Researcher: The target is a glyoxalase/bleomycin resistance protein/dioxygenase superfamily protein from Paenisporosarcina sp. OV554: MVAKKKLNNQSDFQLTNNIAIGVTNYENALKFYETILGMKNVQTMENETKFSISSTTFFIENNSANQVFFEFAVEDFKSAKKLLVENGCVITKEYKDTSVIIADPYGLRFHLFEVKKN

The starting binder is a nanobody, numbered sequentially along its chain: QVQLVESGGGSVQAGGSLRLSCAASGVLFSDAQMGWFRQAPGKQREFVAAISLEFDSTYYADSVKGRFTITRDNAKNTMYLQMDSLKPEDTAVYYCNARQVTEDGYVQDYWGQGTQVTVSS

Here is the predicted structure of the unmutated complex.
Amino acid sequence: MVAKKKLNNQSDFQLTNNIAIGVTNYENALKFYETILGMKNVQTMENETKFSISSTTFFIENNSANQVFFEFAVEDFKSAKKLLVENGCVITKEYKDTSVIIADPYGLRFHLFEVKKN
Amino acid sequence: QVQLVESGGGSVQAGGSLRLSCAASGVLFSDAQMGWFRQAPGKQREFVAAISLEFDSTYYADSVKGRFTITRDNAKNTMYLQMDSLKPEDTAVYYCNARQVTEDGYVQDYWGQGTQVTVSS
């Protein structure tokens, strides 16, 4: 039997509505995003706060990174990782088999998550 | 000053094996995503293999998977490519690559000068 051609199974990168921002002055940053930028506090935890504004969700994370991360979802996580590495990306953090953090060759930082088809 | 020096290239008959090495100075392999690329005459440089910063995850081009093995020895600041079951289509100049994320968030690539691998039928 000839191997099946998978025309409809190629992974497409889908930008999600989630953005993460690592900050070093957590409590003051929360005040800024809520009172100056007008974001709605959805949930506050010790080291992460979820805000919303318009259709976008911001995760403010209490860490030393001072970095902004976009988020992409793909259906074929294994193939997507390989494609990114082949094309100039660095995997800077791995969370078992569920997600990675990517640096692309042009300065974009993002999380990559697997989503199941349904 | 980052320098990557490949060694271990040469000529072998089809079905043979070679082991490439890449020794680095000015960059720690514990701080870089390491990889191998190759370029055959008349073709563009193509990806062969990579090993990630964390968990040492490995990635291979489909054309070499199962025949090539990338490893690294961070204590020696050296990366290896074991090439088994070599085919004439593996003939190329092989380049060592190191990728780092700078403090400003950009990806910086470093390349070796290349080592020739020739596989005769």

Modeller: The structures and their effects on binding are all computed, with no experimental test behind them.

Researcher: How does F55L affect the thermodynamic favourability of binding?

Modeller: It is predicted to be essentially unaffected. The binder's Phe55, in CDR2, rests against target Glu94, and leucine does likewise, so the ring seems dispensable. The starting design remains the incumbent.

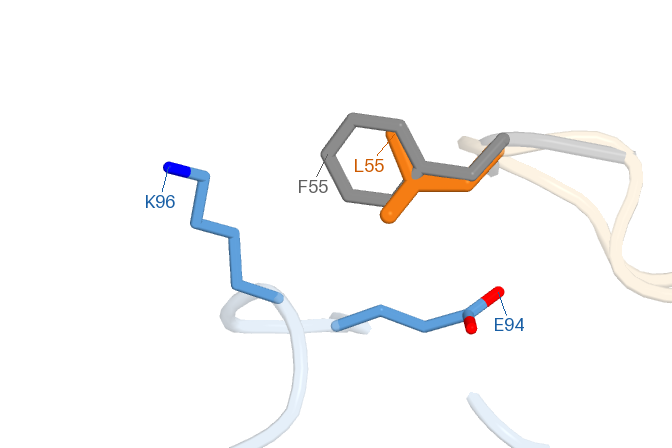
F55L beside target Glu94 and Lys96, with the old side chain gray, the new one orange and target residues blue. The close-ups each come from a single predicted structure, whose polar contacts are dashed; the text counts only contacts that most of the models share.

Researcher: Does the R99W variant lose affinity for the target?

Modeller: Yes, the predicted loss is large. Arg99 in CDR3 hydrogen-bonds to the backbone of target Val85 and Cys89 and lies against Gly88 and Val90. With tryptophan, no reliable binding pose emerges. A rigid, bulky ring probably fits poorly where a flexible chain reaches the backbone.

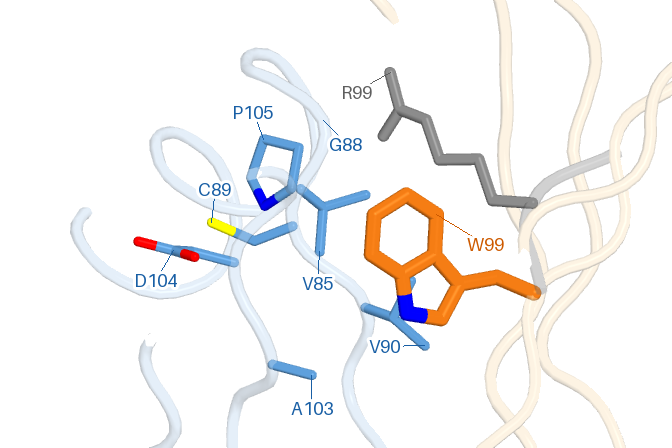
R99W near target Val85, Gly88, Cys89 and Val90.

Researcher: After F55V+R99K+V101I+Y106F, does the binder bind more or less avidly?

Modeller: Apparently neither; modelled binding looks unchanged, and the incumbent stays. Lys99 still touches target Gly88 and Val90 but lacks arginine's hydrogen bonds. Ile101 keeps Val90 and trades Ala103 for Thr92, while Phe106 preserves contact with the target's own Tyr106 and Gly107. Val55 loses Glu94, and contacts from binder Glu54 and Tyr60 weaken. Gains may offset losses, but arginine's bonds seem not to be essential.

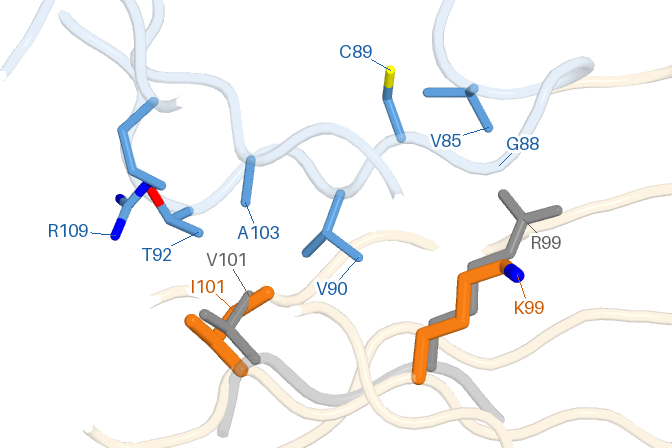
R99K and V101I with target Val85, Gly88, Cys89, Val90 and Thr92.

Researcher: What does L53F+E54D+F55L+E103D do to the favourability of binding?

Modeller: It goes up in the prediction, making this the incumbent. In CDR2, Phe53 settles against target Thr92, which leucine only grazed. Asp54 gives up glutamate's salt bridge to Lys93 but still touches it, and hydrogen-bonds to the Glu94 backbone despite the nearby like charge. Leu55 adds a backbone hydrogen bond to Glu94, while Asp103 merely brushes Gln67. A closer fit along this target strand may explain the gain, though no single replacement can take the credit.

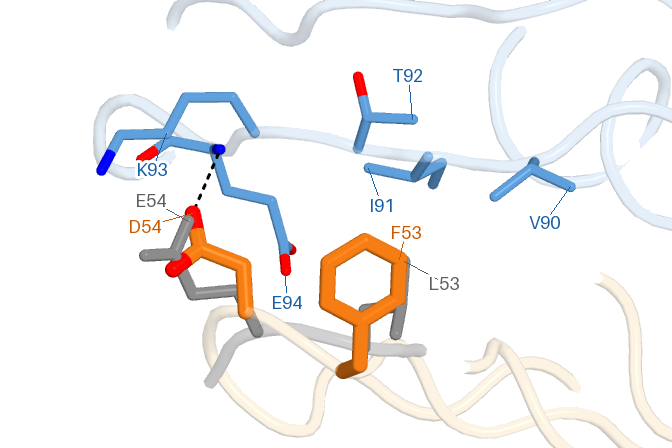
E54D and L53F along target Val90 through Glu94.

Researcher: Does D54A+V101W+Y106K+V107I cost affinity?

Modeller: Yes, a great deal is predicted to go, along with any dependable pose. Alanine cannot make Asp54's side-chain hydrogen bond. Binder Val101 and Val107 cover the nonpolar target Val90 and Ala103, where larger residues may crowd, and Lys106 replaces a ring with a charge. The step does not separate these effects.

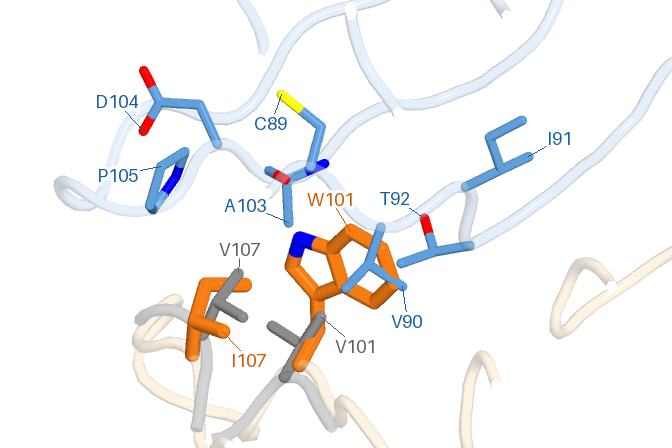
V101W and V107I laid onto the earlier pose, near target Val90, Ala103 and Pro105.

Researcher: With S52T, is binding more or less avid?

Modeller: More avid, the prediction suggests, and this becomes the incumbent. Ser52 in CDR2 hydrogen-bonds to target Glu94. Threonine keeps that bond and also nestles against Ile91 and Glu94. Its extra methyl group probably fills a small space without sacrificing the hydroxyl.

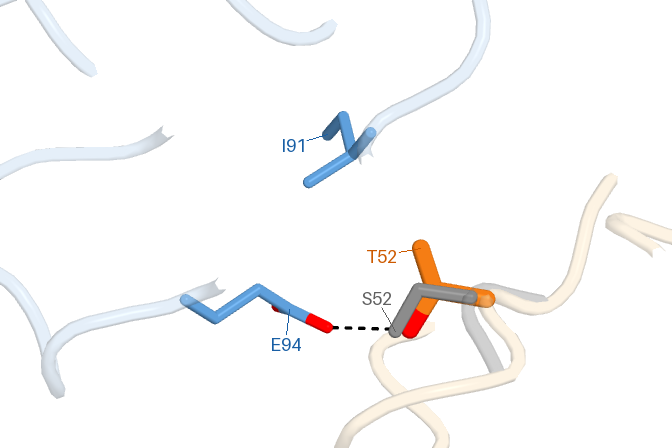
S52T beside target Ile91 and Glu94.

Researcher: How does Y59R change the favourability of binding?

Modeller: Predicted favourability falls steeply. The binder's Tyr59 lies across target Lys81, Lys82 and Val85 on a helix, and also touches Ile91. The arginine variant cannot be placed with confidence. It presumably loses the ring's broad packing while bringing positive charge toward the lysines.

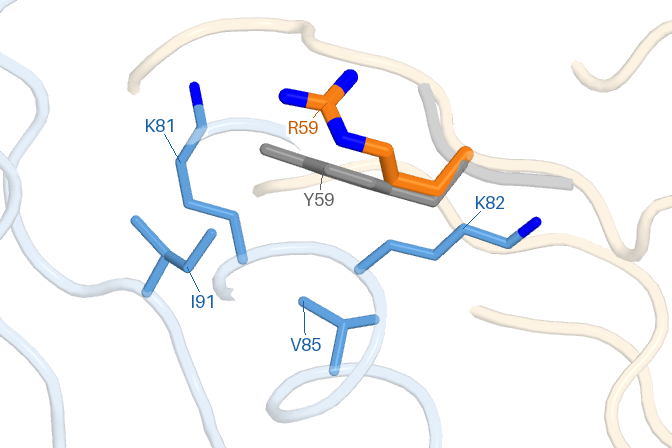
Y59R laid onto the earlier pose, with target Lys81, Lys82, Val85 and Ile91.

Researcher: Does the S57R variant lose affinity?

Modeller: Yes, predicted affinity drops sharply. Ser57 in CDR2 hydrogen-bonds to target Glu94. Arginine touches Glu94 without that bond and forms a salt bridge with Asp97, but comes close to the positive Lys81. The new ion pair apparently cannot make up for losing a small, well-placed hydroxyl.

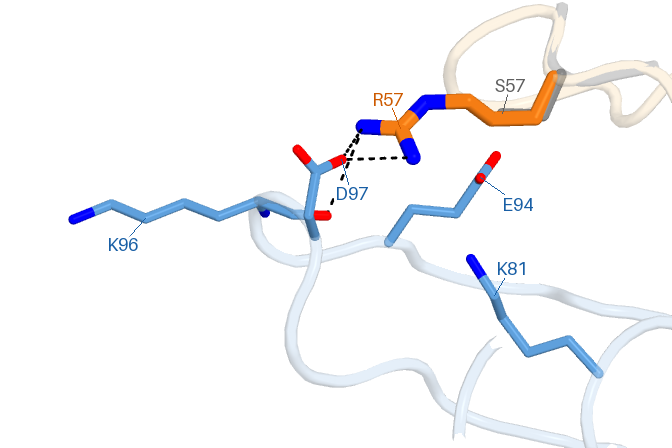
S57R among target Lys81, Glu94, Lys96 and Asp97.

Researcher: After T52S+F53L+L55E+S57D, does it bind more or less avidly?

Modeller: Much less avidly, the model suggests. Ser52 hardly reaches target Glu94 and Glu55 loses hold of it, although Leu53 still meets Thr92. Asp57 pairs with Lys81 but sits near Glu94's like charge. Adding acids around Glu94 while removing hydrogen bonds to it is a plausible cause, and undoing S52T may contribute.

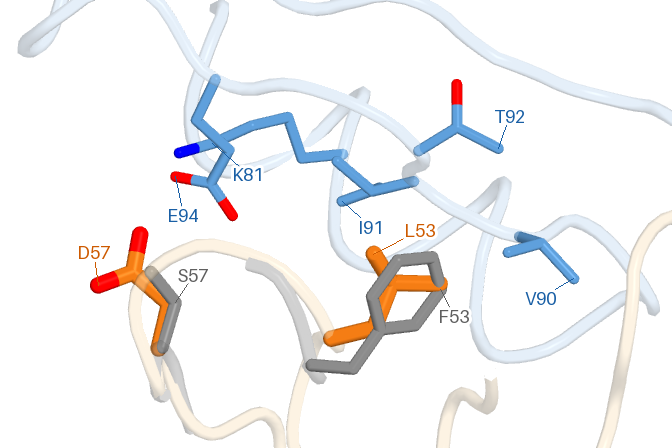
F53L and S57D with target Lys81, Thr92 and Glu94.

Researcher: How is favourability affected by L28T+F53S+D54S+D56G?

Modeller: It goes far down in the prediction, and the pose becomes uncertain. Binder Leu28 in CDR1 has no lasting contact, and Asp56 only skims target Glu94. I would sooner suspect shrinking Phe53 and Asp54, which engage Thr92 through Glu94, though glycine could also loosen the loop.

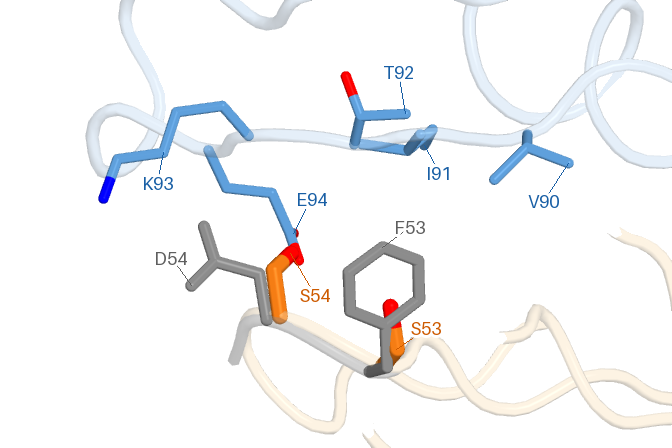
D54S and F53S laid onto the earlier pose, along target Val90 through Glu94.

Researcher: Does D56F lose affinity?

Modeller: No, predicted affinity is preserved, and the incumbent stays. Aspartate and phenylalanine both make only glancing contact with target Glu94, which probably explains why such different chemistry matters so little.

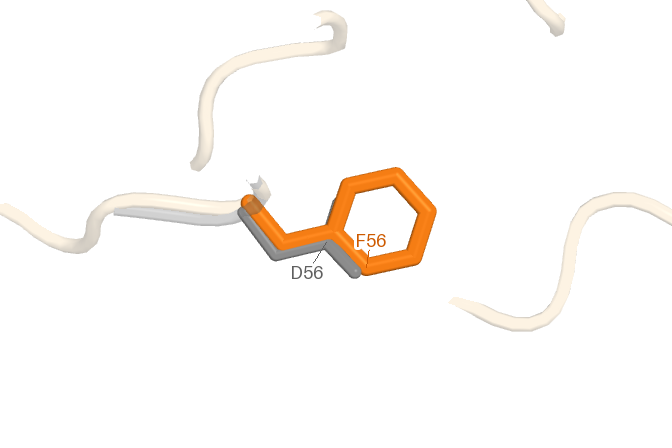
D56F, with no target residue close enough to be drawn.

Researcher: Is binding more or less avid after L55M+D56R+Y59D+R99N?

Modeller: Far less avid, by prediction, with no trustworthy pose. Aspartate removes Tyr59's ring from the target helix, and asparagine is probably too short to reach the backbone as Arg99 does. Both positions have already proved sensitive, but the replacements at 55 and 56, beside target Glu94, cannot be cleared.

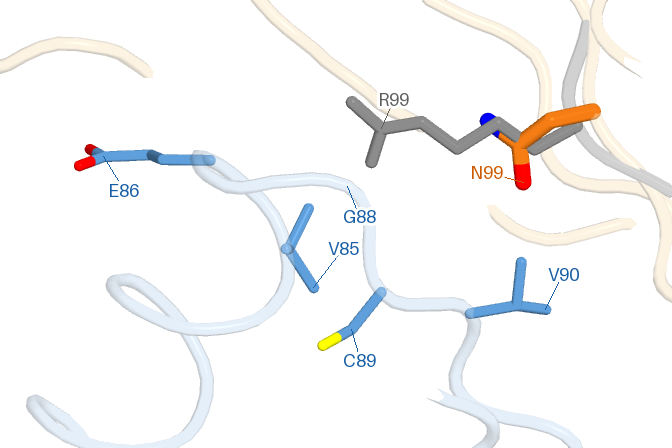
R99N laid onto the earlier pose, near target Val85, Gly88, Cys89 and Val90.

Researcher: What happens to the favourability of binding with D54G?

Modeller: It is predicted to go down. Asp54 touches target Lys93 and Glu94 and bonds to the latter's backbone, whereas glycine holds no stable contact. Those interactions seem worth the nearby like charge, though added loop flexibility may also hurt.

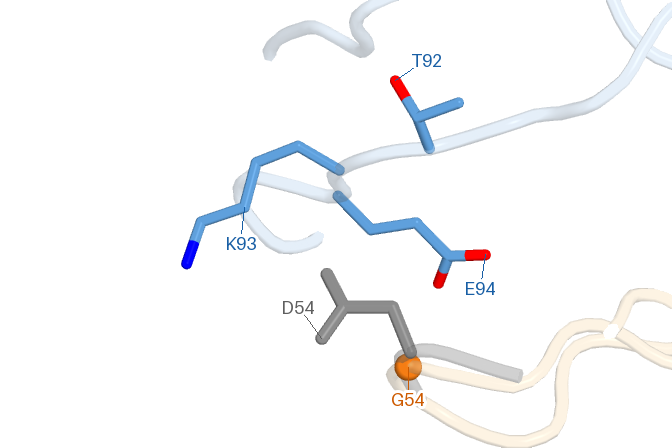
D54G beside target Thr92, Lys93 and Glu94.

Researcher: Does the L55F+D56T+S57V+G105I variant lose affinity?

Modeller: Yes, heavily in the prediction, and no convincing pose remains. Valine lacks the hydroxyl that Ser57 offers target Glu94, and isoleucine adds bulk where binder Gly105 skirts target Gly107 and Arg109. These are likelier suspects than positions 55 and 56, which each tolerated phenylalanine before, but neither is isolated.

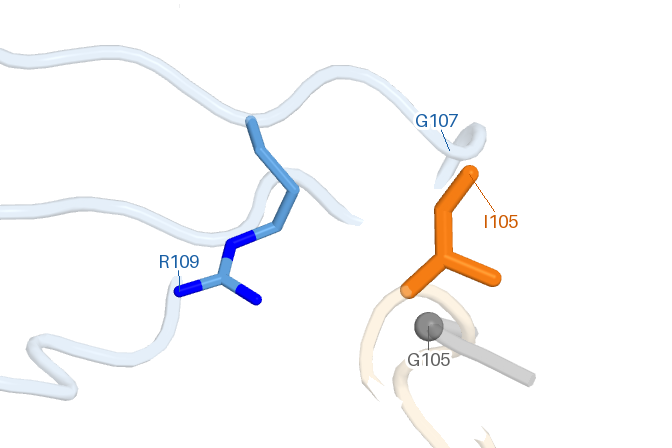
G105I near target Gly107 and Arg109.

Researcher: After Q100V+D104Q+Y106I+D109S, does it bind more or less avidly?

Modeller: More avidly, it seems from the model, and this becomes the incumbent. None of these CDR3 positions has a steady contact beforehand, including Tyr106 by this stage. Afterwards Gln104 only brushes target Gln67, and Ile106 target Gly107. However, binder Val101 gains contact with Thr92, and Asp103 makes a backbone hydrogen bond to Gln67. The loop may sit better overall; the replaced residues' own contacts explain little.

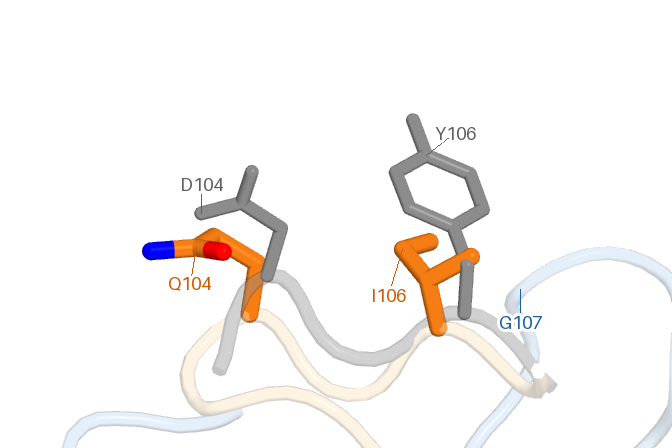
Y106I and D104Q, with target Gly107.

Researcher: How does Q108K affect the favourability of binding?

Modeller: It is computed to be about the same, so the incumbent stays. Neither glutamine nor lysine at this CDR3 position engages the target consistently, so the added charge seems to have no partner.

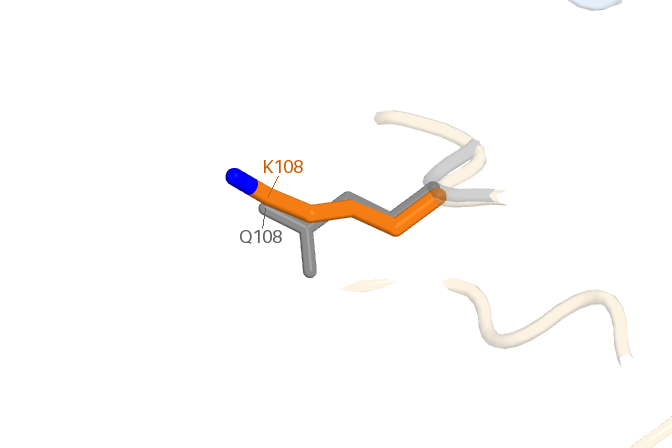
Q108K, with no target residue near enough to be drawn.

Researcher: Which design comes out best?

Modeller: The one combining L53F+E54D+F55L+E103D, S52T and Q100V+D104Q+Y106I+D109S. It has a confidently modelled interface and is predicted to bind far better than the start: QVQLVESGGGSVQAGGSLRLSCAASGVLFSDAQMGWFRQAPGKQREFVAAITFDLDSTYYADSVKGRFTITRDNAKNTMYLQMDSLKPEDTAVYYCNARVVTDQGIVQSYWGQGTQVTVSS

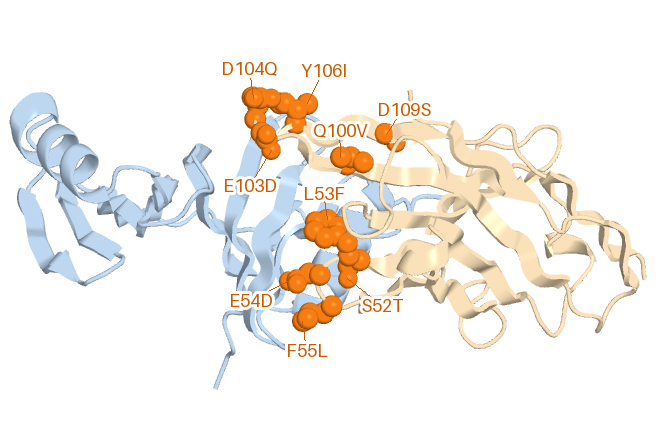
The final complex, with the target pale blue, the binder pale orange and side chains that differ from the start as orange spheres.

Researcher: What does this target want from a binder?

Modeller: The predictions favour a close fit along target Val90 through Glu94, with hydrogen bonds converging on Glu94. That means small hydroxyl side chains at binder positions 52 and 57, with threonine preferred at 52, and aspartate over glycine at 54. Phe53 and Leu55 belong to the improved loop without being individually shown to help.

They also favour tyrosine at 59 against the target helix, and a long, flexible, positive side chain at 99. Compact nonpolar residues at 101 and 107 cover target Val90 and Ala103. Binder Gln33, Phe47, Tyr60 and Asp62 keep their contacts in the final design, but are never varied. Positions 56 and 108 look tolerant.

The replacements to avoid are tryptophan at 99, arginine at 59 and probably either charge at 57, where even a new salt bridge comes with much weaker predicted binding.